The surface this binder covers is a patch of hydrophobic side chains, spread over helices and loops and bordered by charged and polar groups. It belongs to subunit IIA of a PTS sugar transporter from Calditrichota, and the binder is a 92-residue helical miniprotein. Nothing here was measured: the structures were computed, and every statement about binding was inferred from them.

The target sequence was: MRLDDYLDASLIDMNLKDGTKFEVIEALLDRLVAAGKVQDRERALHDVIEREKYLSTGFENGLAVPHAKTEAVSEMAMAFGLNRKGIDFDSLDGKPTHFVFLLLSPMHTGGPHIQILALIARNFQKPEIVERFRKASSVEEVIELLKAFK

The starting binder was: MEELKKLFKKLLKLVENNDKYDDLYVASNAFLSAITDEDYSEKEKNEAYKNAVKFFRITMRKVKLEDEVRKIIEKIIKLLEEYIEEYEKENQ

Predicted complex (target, then binder):
């Protein structure tokens, strides 16, 4: 499973805007829409916001992984954003979120959906990975970091 | 610690490939990675234990868990709370 297959410059926001977690999710969704990955924007937005309201996806170490299985996409699609200031994502460790991965998957996506989320969450438990993402200054650096995920 | 690792691995095996436990699988996989990371200080491990307990208690409240899954989570919480208590007693 290679995360860099899902991300290019159009889907990586190195200057993710400040805002509420829902505004940030919408901003990343709009990158997916602009890239032609989302067939029904309002349905996708509804599904991911409802999923986020059910259980916050703000995790540890500045990571959030907003996600949904939705009829609004025909294949898995992902966007990433880096916010330097920090976003209140109702995180598990009570700290601001800086690294946001939005993942949308078709309703019947099983193993690949879970494996992507687990790969991201596992690697963001590694202090050296978190620090390298914090220091990343270009799309190319982010893509290189993602290639090394194990 | 060996018991804790065994419980996490048992939990992961029970919940893998079951869509209703997706969040549980993802978080538990990450927690196991953290508790086995040699670069974590004892203080950082203790914070990780607290965050895992918080996650599992939220999950037990919000997610309908099969009995087998619930029982393993309860054992994990108990062991984590013992480790947390021991750390905080020694560092007061």
């Amino acid at each position: 499973m290679r995360l860099d297959d899902y991300l290019d410059a159009s889907l990586i926001d190195m200057n993710l805007k400040d805002g509420t977690k829902f505004e940030v999710i919408e901003a990343l969704l709009d990158r997916l829409v602009a890239a032609g990955k989302v067939q029904d924007r309002e349905r996708a937005l509804h599904d991911v916001i409802e999923r986020e309201k059910y259980l916050s996806t703000g995790f540890e170490n500045g990571l959030a992984v907003p996600h949904a299985k939705t009829e609004a996409v025909s294949e898995m699609a992902m966007a990433f954003g880096l916010n330097r200031k920090g976003i209140d994502f109702d995180s598990l460790d009570g700290k601001p979120t800086h690294f946001v991965f939005l993942l949308l998957s078709p309703m019947h996506t099983g193993g690949p959906h879970i494996q992507i989320l687990a790969l991201i969450a596992r690697n963001f438990q590694k202090p050296e990975i978190v620090e390298r993402f914090r220091k990343a200054s270009s799309v190319e650096e982010v893509i290189e970091l993602l290639k090394a995920f194990k | 610690m060996e018991e804790l690792k065994k419980l996490f691995k048992k939990l992961l095996k029970l919940v893998e490939n079951n869509d209703k436990y997706d969040d549980l699988y993802v978080a538990s996989n990450a927690f196991l990675s953290a508790i086995t990371d040699e670069d974590y200080s004892e203080k950082e491990k203790n914070e990780a234990y607290k965050n895992a307990v918080k996650f599992f208690r939220i999950t037990m409240r919000k997610v309908k868990l099969e009995d087998e899954v619930r029982k393993i989570i309860e054992k994990i919480i108990k062991l984590l709370e013992e480790y947390i208590e021991e750390y905080e007693k020694e560092n007061q």

The binder's second helix lay across the target's Phe59, Ile114, Leu117 and Ala118, while its third reached Leu55, Glu60 and Leu92. Each design was built on the best one so far, the reference, and compared with it. Throughout, replaced residues belong to the binder, and the partners they touch belong to the target.

The first design changed alanine 27 to methionine, where the small side chain had rested on Phe59. This was predicted to weaken binding greatly. Methionine still touched Phe59, but the binder's Asp22 lost its salt bridge to Lys69, and its Asp23 lost a hydrogen bond to His67. The longer side chain probably did not fit without shifting the helix.

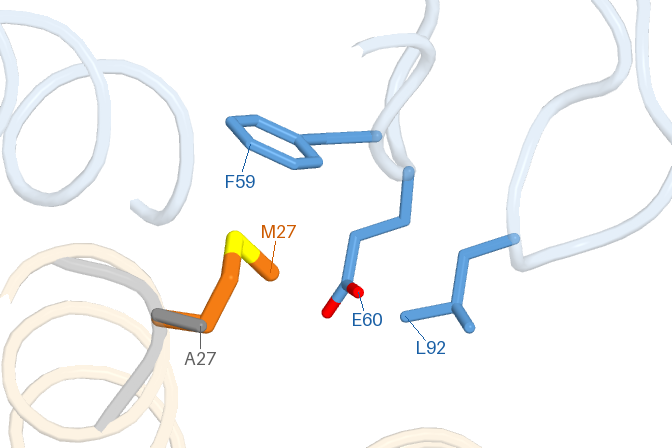
Alanine 27 to methionine near the target's Phe59, Glu60 and Leu92, with the old side chain gray, the new one orange and target residues blue. Each close-up shows one of several predicted models, with close polar atoms joined by dashes; only those that persist from model to model count as bonds in the text.

Next came alanine 48 to arginine, at a third-helix position that only grazed Glu60. The replacement was predicted to be beneficial, and this design became the reference. Arginine lay against Glu60 and formed a salt bridge with it, its length and positive charge apparently engaging a carboxylate that alanine could not.

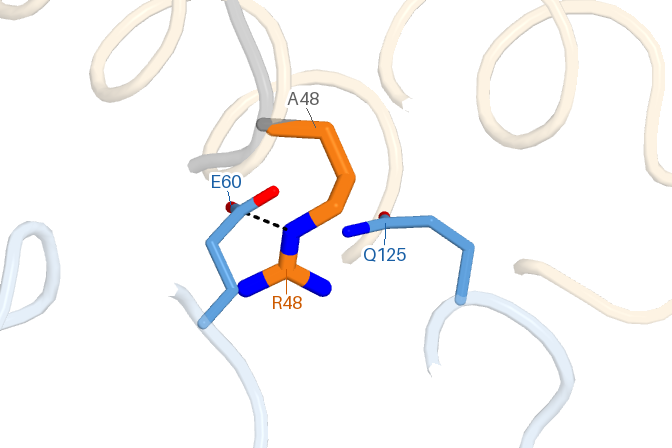
Alanine 48 to arginine, with the target's Glu60 and Gln125.

The third design combined aspartate 19 to serine, phenylalanine 31 to leucine and lysine 62 to aspartate. Asp19 had paired with Lys69, Phe31 had packed against Phe59 and Leu92, and Lys62 had hydrogen-bonded to Tyr54 and touched Leu55. Together they were computed to be highly unfavorable. Serine made no lasting contact, leucine kept only Phe59, and aspartate merely brushed Tyr54. With three sites eroded at once, no single replacement could be blamed.

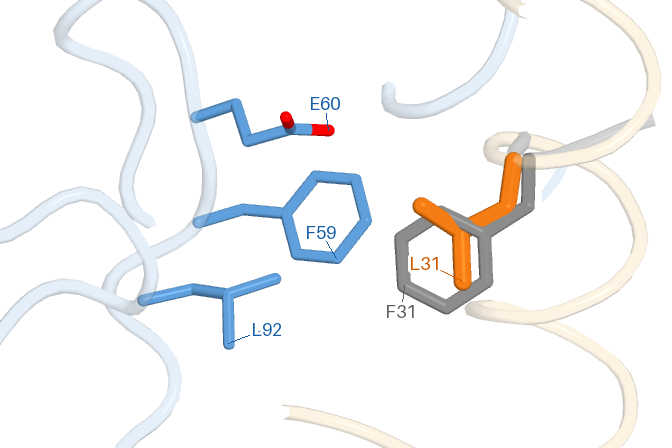
Phenylalanine 31 to leucine, with the target's Phe59, Glu60 and Leu92.

Then came tyrosine 25 to phenylalanine, valine 26 to tyrosine and aspartate 39 to histidine. Tyr25 had covered Ile114 and Ala118, Val26 had covered Leu117 and Ala118, and Asp39 had sat near the like-charged Glu128. The set was predicted to be neutral. Phenylalanine kept both contacts, tyrosine added Val65 and His67, and histidine had no steady partner. There seemed to be room for a ring at position 26, but the reference stood.

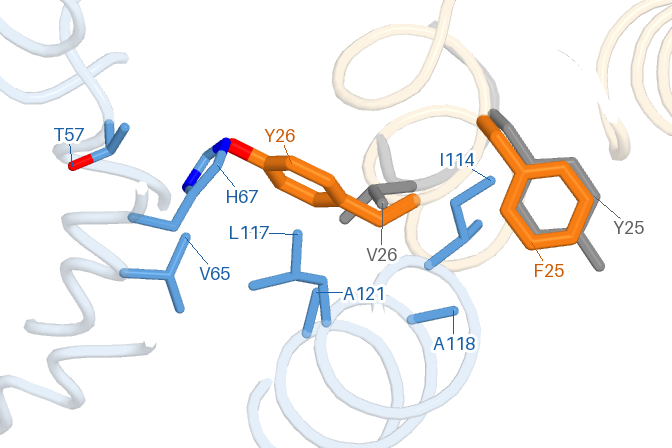
Valine 26 to tyrosine and tyrosine 25 to phenylalanine, with the target's Val65, His67, Ile114, Leu117 and Ala118.

The fifth design changed aspartate 22 to glutamine, glutamate 44 to tyrosine and threonine 59 to isoleucine. Asp22 had bridged to Lys69 and touched Ile114, while the other two had no stable partners. This combination was predicted to strengthen binding, and all three replacements joined Arg48 in the new reference. Glutamine traded the salt bridge for hydrogen bonds to His67 and His113, and isoleucine just reached Leu55. Tyrosine packed against Pro127 and hydrogen-bonded to Asn61 and the backbone of Gln125, a backbone bond that the binder's Tyr40 gave up. That new attachment plausibly helped, though it was not tested alone.

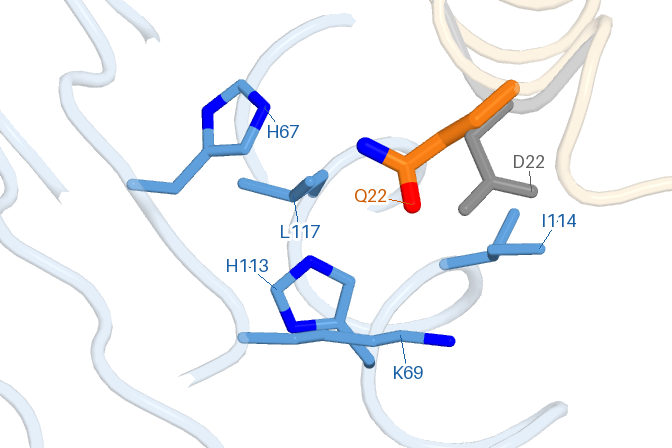
Aspartate 22 to glutamine, with the target's His67, Lys69, His113 and Ile114.

Aspartate 23 to leucine was then tried with tyrosine 40 to tryptophan and isoleucine 58 to tyrosine. Asp23 had paired with Arg51 and touched Leu55, Tyr40 had rested on Lys126 and Pro127, and Ile58 had skimmed Leu55 and Leu92. The design was expected to reduce affinity sharply. Leucine contacted Leu55 and Phe59, tryptophan kept the old partners, and tyrosine reached Leu55 and the backbone of Ser56. The salt bridge was gone, and the binder's Ala30 and Phe31 both came off Phe59, suggesting that the added bulk disturbed the central packing.

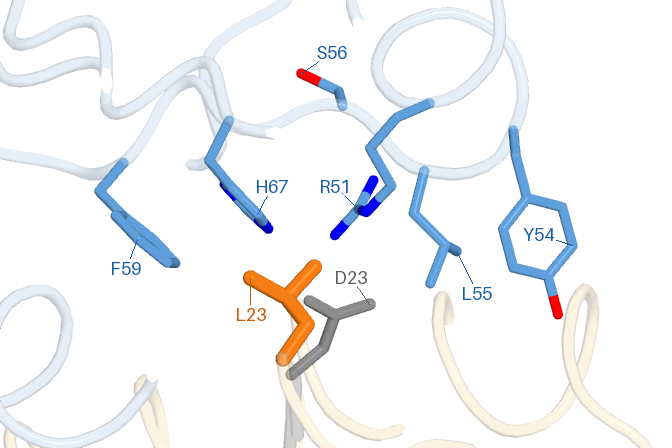
Aspartate 23 to leucine, with the target's Arg51, Leu55 and Phe59.

The seventh design carried glutamine 22 to valine, aspartate 23 to glutamine and tyrosine 44 to tryptophan. At stake were Gln22's bonds to the two histidines, Asp23's bridge to Arg51, and Tyr44's contacts with Asn61, Gln125 and Pro127. Predicted binding was essentially unchanged. Valine touched His113, glutamine hydrogen-bonded to Arg51 and the backbone of Ser56, and tryptophan retained only Pro127. The binder's Phe31 and Asn51 also left Leu92. Either the lost contacts mattered little or the new ones compensated.

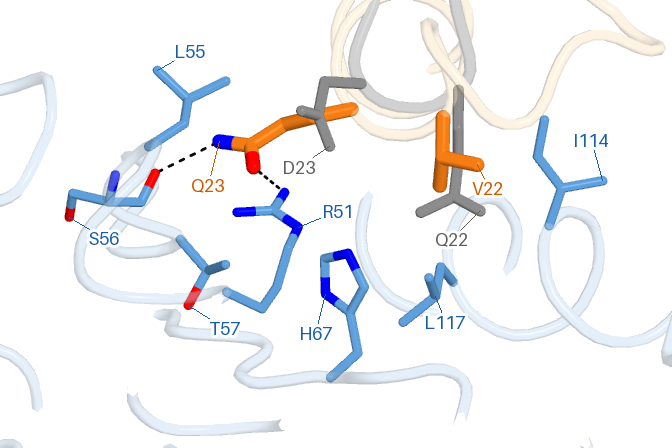
Aspartate 23 to glutamine and glutamine 22 to valine, with the target's Arg51, Leu55, Ser56 and His67.

Another design took glutamine 22 to aspartate, serine 33 to glutamate and tyrosine 40 to leucine. Gln22 had bonded to the histidines, Ser33 had touched Arg122, and Tyr40 had lain on Lys126 and Pro127. These replacements were computed to be neutral overall. Aspartate kept only Ile114 and leucine only Pro127, while glutamate added a salt bridge to Lys126. Such a pair at the edge may earn little, since water competes for both charges.

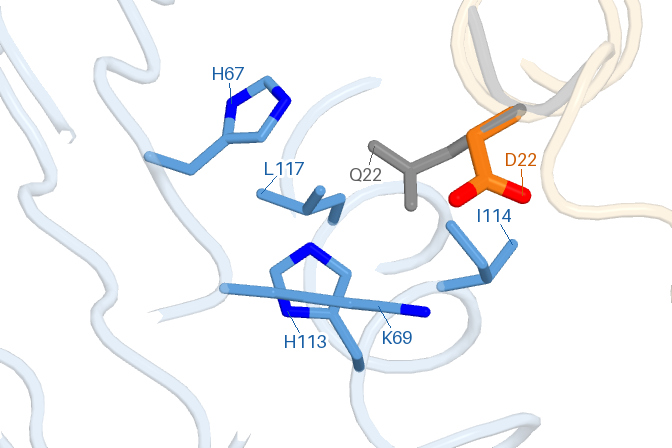
Glutamine 22 to aspartate, with the target's His67, His113 and Ile114.

The ninth design combined tyrosine 25 to phenylalanine, alanine 30 to glycine and alanine 34 to proline. Tyr25 had covered Ile114 and Ala118, Ala30 had nestled among Phe59, Ala121 and Gln125, and Ala34 had touched Gln125. The result was predicted to be strongly deleterious. Phenylalanine again held its contacts, but glycine and proline scarcely met the target, and the binder's Phe31 lost Phe59. Both glycine and proline tend to destabilize helices, making them the likelier causes.

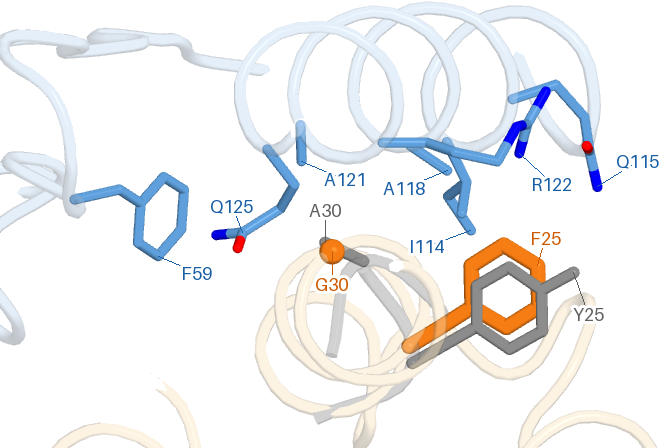
Alanine 30 to glycine and tyrosine 25 to phenylalanine, with the target's Phe59, Ile114, Ala118, Ala121 and Gln125.

Aspartate 19 to glutamate lengthened the loop residue that paired with Lys69. It was predicted to be neutral. The salt bridge survived with some added packing, so either acid appeared to serve.

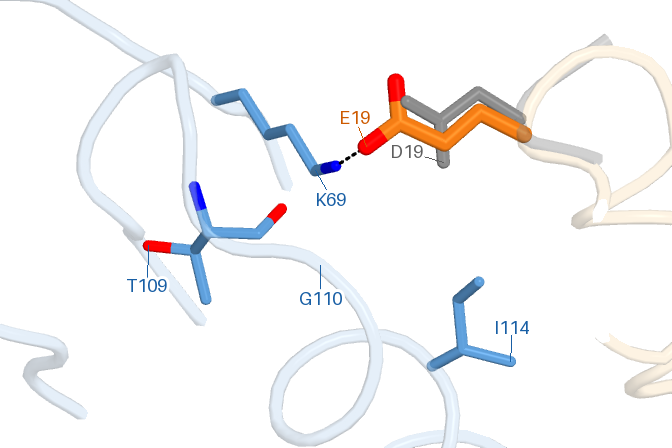
Aspartate 19 to glutamate, with the target's Lys69.

Glutamine 22 to aspartate was then made alone, at the position touching His67, His113 and Ile114. Expected affinity hardly moved. Aspartate kept Ile114 but neither hydrogen bond. Since this restored the starting residue, the fifth design's predicted gain probably came from Tyr44, Ile59 or both.

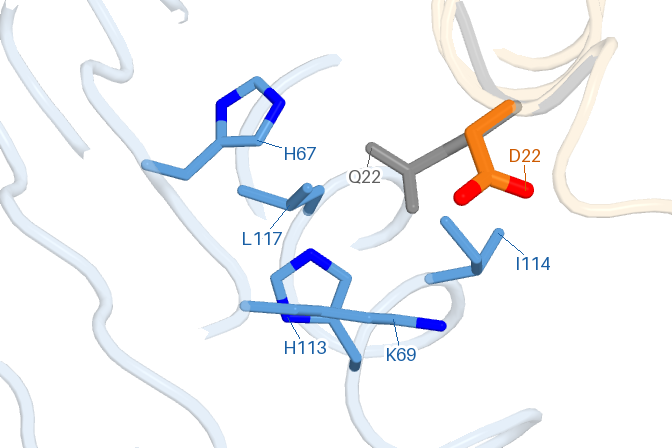
Glutamine 22 to aspartate, with the target's His67, Lys69, His113 and Ile114.

Glutamine 22 to isoleucine put a hydrophobic side chain in place of that same partner of the histidines. This too was computed to be neutral. Isoleucine packed against Ile114, reinforcing the impression that the hydrogen bonds were dispensable.

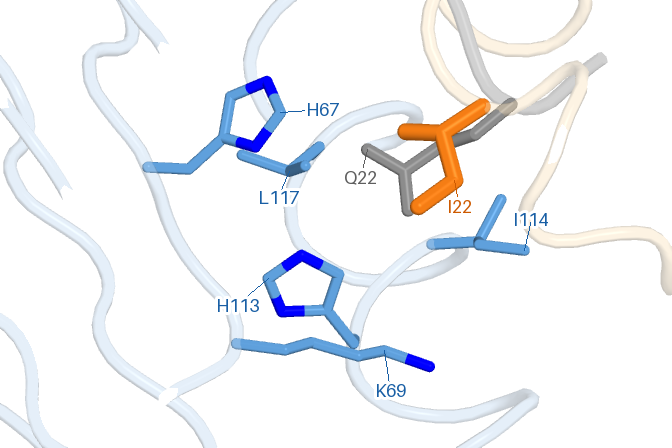
Glutamine 22 to isoleucine, with the target's His67, His113 and Ile114.

The thirteenth design joined glutamine 22 to leucine, alanine 30 to asparagine and phenylalanine 55 to leucine. Gln22 had contacted the histidines and Ile114, Ala30 had fitted against Phe59, Ala121 and Gln125, and Phe55 had covered Leu92. The combination was predicted to weaken binding severely. The leucine at 22 touched Ile114 and Leu117, and the one at 55 kept Leu92. Asparagine hydrogen-bonded to Gln125 but lost Phe59, as did the binder's Ala27 and Phe31. A larger polar group in the snug site at 30 was a plausible cause, though not an isolated one.

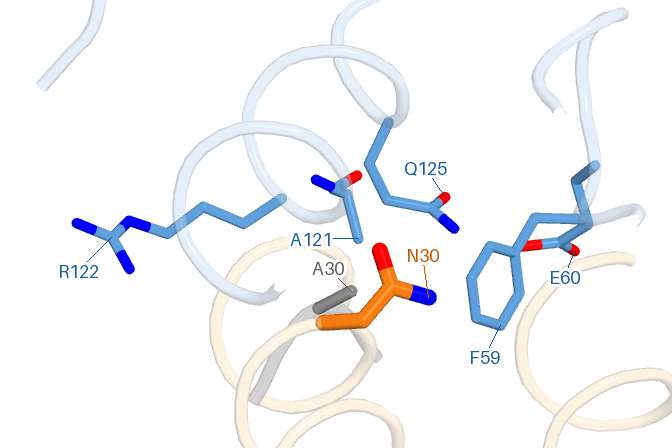
Alanine 30 to asparagine, with the target's Phe59, Ala121 and Gln125.

Next were tyrosine 25 to aspartate, phenylalanine 31 to asparagine and asparagine 51 to lysine. The two rings had covered Ile114, Ala118, Phe59 and Leu92, while Asn51 had hydrogen-bonded to Glu60 and touched Leu92 and Asp93. A large reduction in affinity was expected. The complex could not be modelled with confidence, so new contacts could not be assigned. Stripping two aromatic rings from hydrophobic surfaces may well have been responsible.

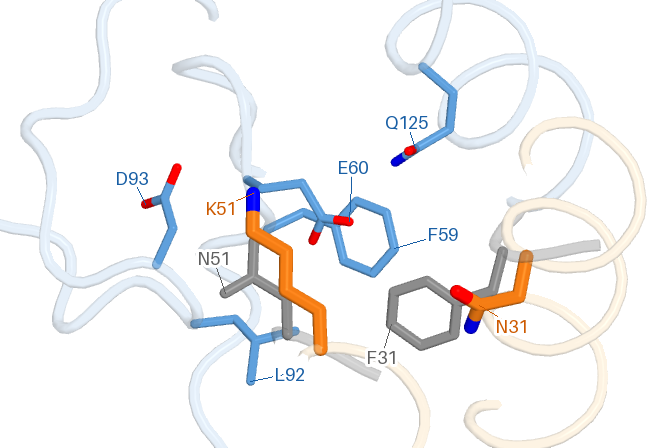
Asparagine 51 to lysine and phenylalanine 31 to asparagine, with the target's Phe59, Glu60, Leu92 and Asp93.

Aspartate 23 to alanine shortened the side chain that bridged to Arg51 and leaned on Leu55. The prediction was for little change in binding. Alanine made only glancing contact with either, so losing this salt bridge was unlikely by itself to explain the sixth design's result.

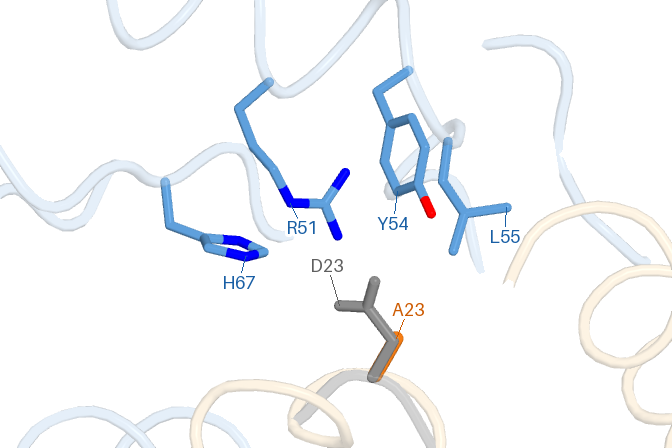
Aspartate 23 to alanine, with the target's Arg51 and Leu55.

Valine 26 to glutamate placed a charge where valine had packed against Leu117 and Ala118. It was computed to be unfavorable. Glutamate kept Leu117 but lost Ala118. Because the larger tyrosine had been accommodated earlier, the likely problem was a carboxylate on a hydrophobic surface rather than size.

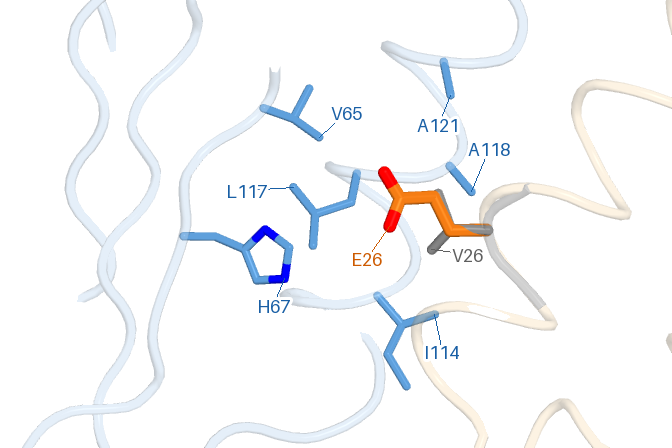
Valine 26 to glutamate, with the target's Ile114, Leu117 and Ala118.

The best design overall was therefore the fifth, carrying Gln22, Tyr44, Arg48 and Ile59. Its modelled interface was confident, and it was predicted to bind far more strongly than the starting binder.

Its sequence was: MEELKKLFKKLLKLVENNDKYQDLYVASNAFLSAITDEDYSEKYKNERYKNAVKFFRIIMRKVKLEDEVRKIIEKIIKLLEEYIEEYEKENQ

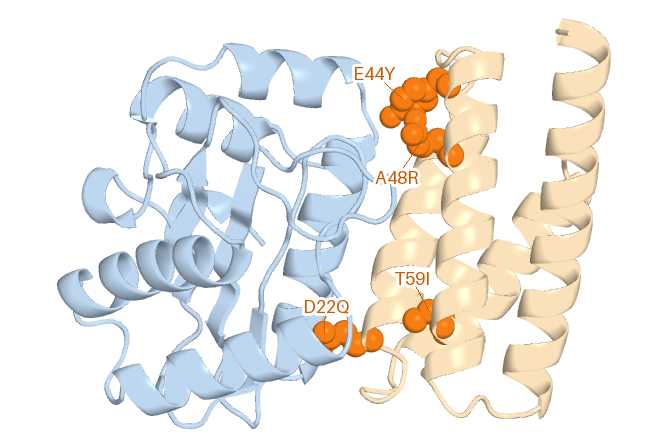
The final complex, with the target pale blue, the binder pale orange and side chains that differ from the start as orange spheres.

For this target, the predictions favored a close-fitting hydrophobic center. That meant alanine at binder positions 27 and 30 and phenylalanine at 31 around the target's Phe59, with a ring at 25 and an uncharged, hydrophobic side chain at 26 over the helix bearing Ala118. Of these, only positions 26 and 27 were tested singly. At the edge, they favored arginine at 48 facing Glu60 and, less certainly, an aromatic residue at 44 against Pro127 together with isoleucine at 59. Position 22 accepted varied chemistry, 23 could do without its charge, and 19 took either acid. They argued against bulk at 27 and negative charge at 26 and, on the evidence of combined replacements, against helix breakers at 30 and 34 or anything that pulled the binder's second helix off the target's Phe59.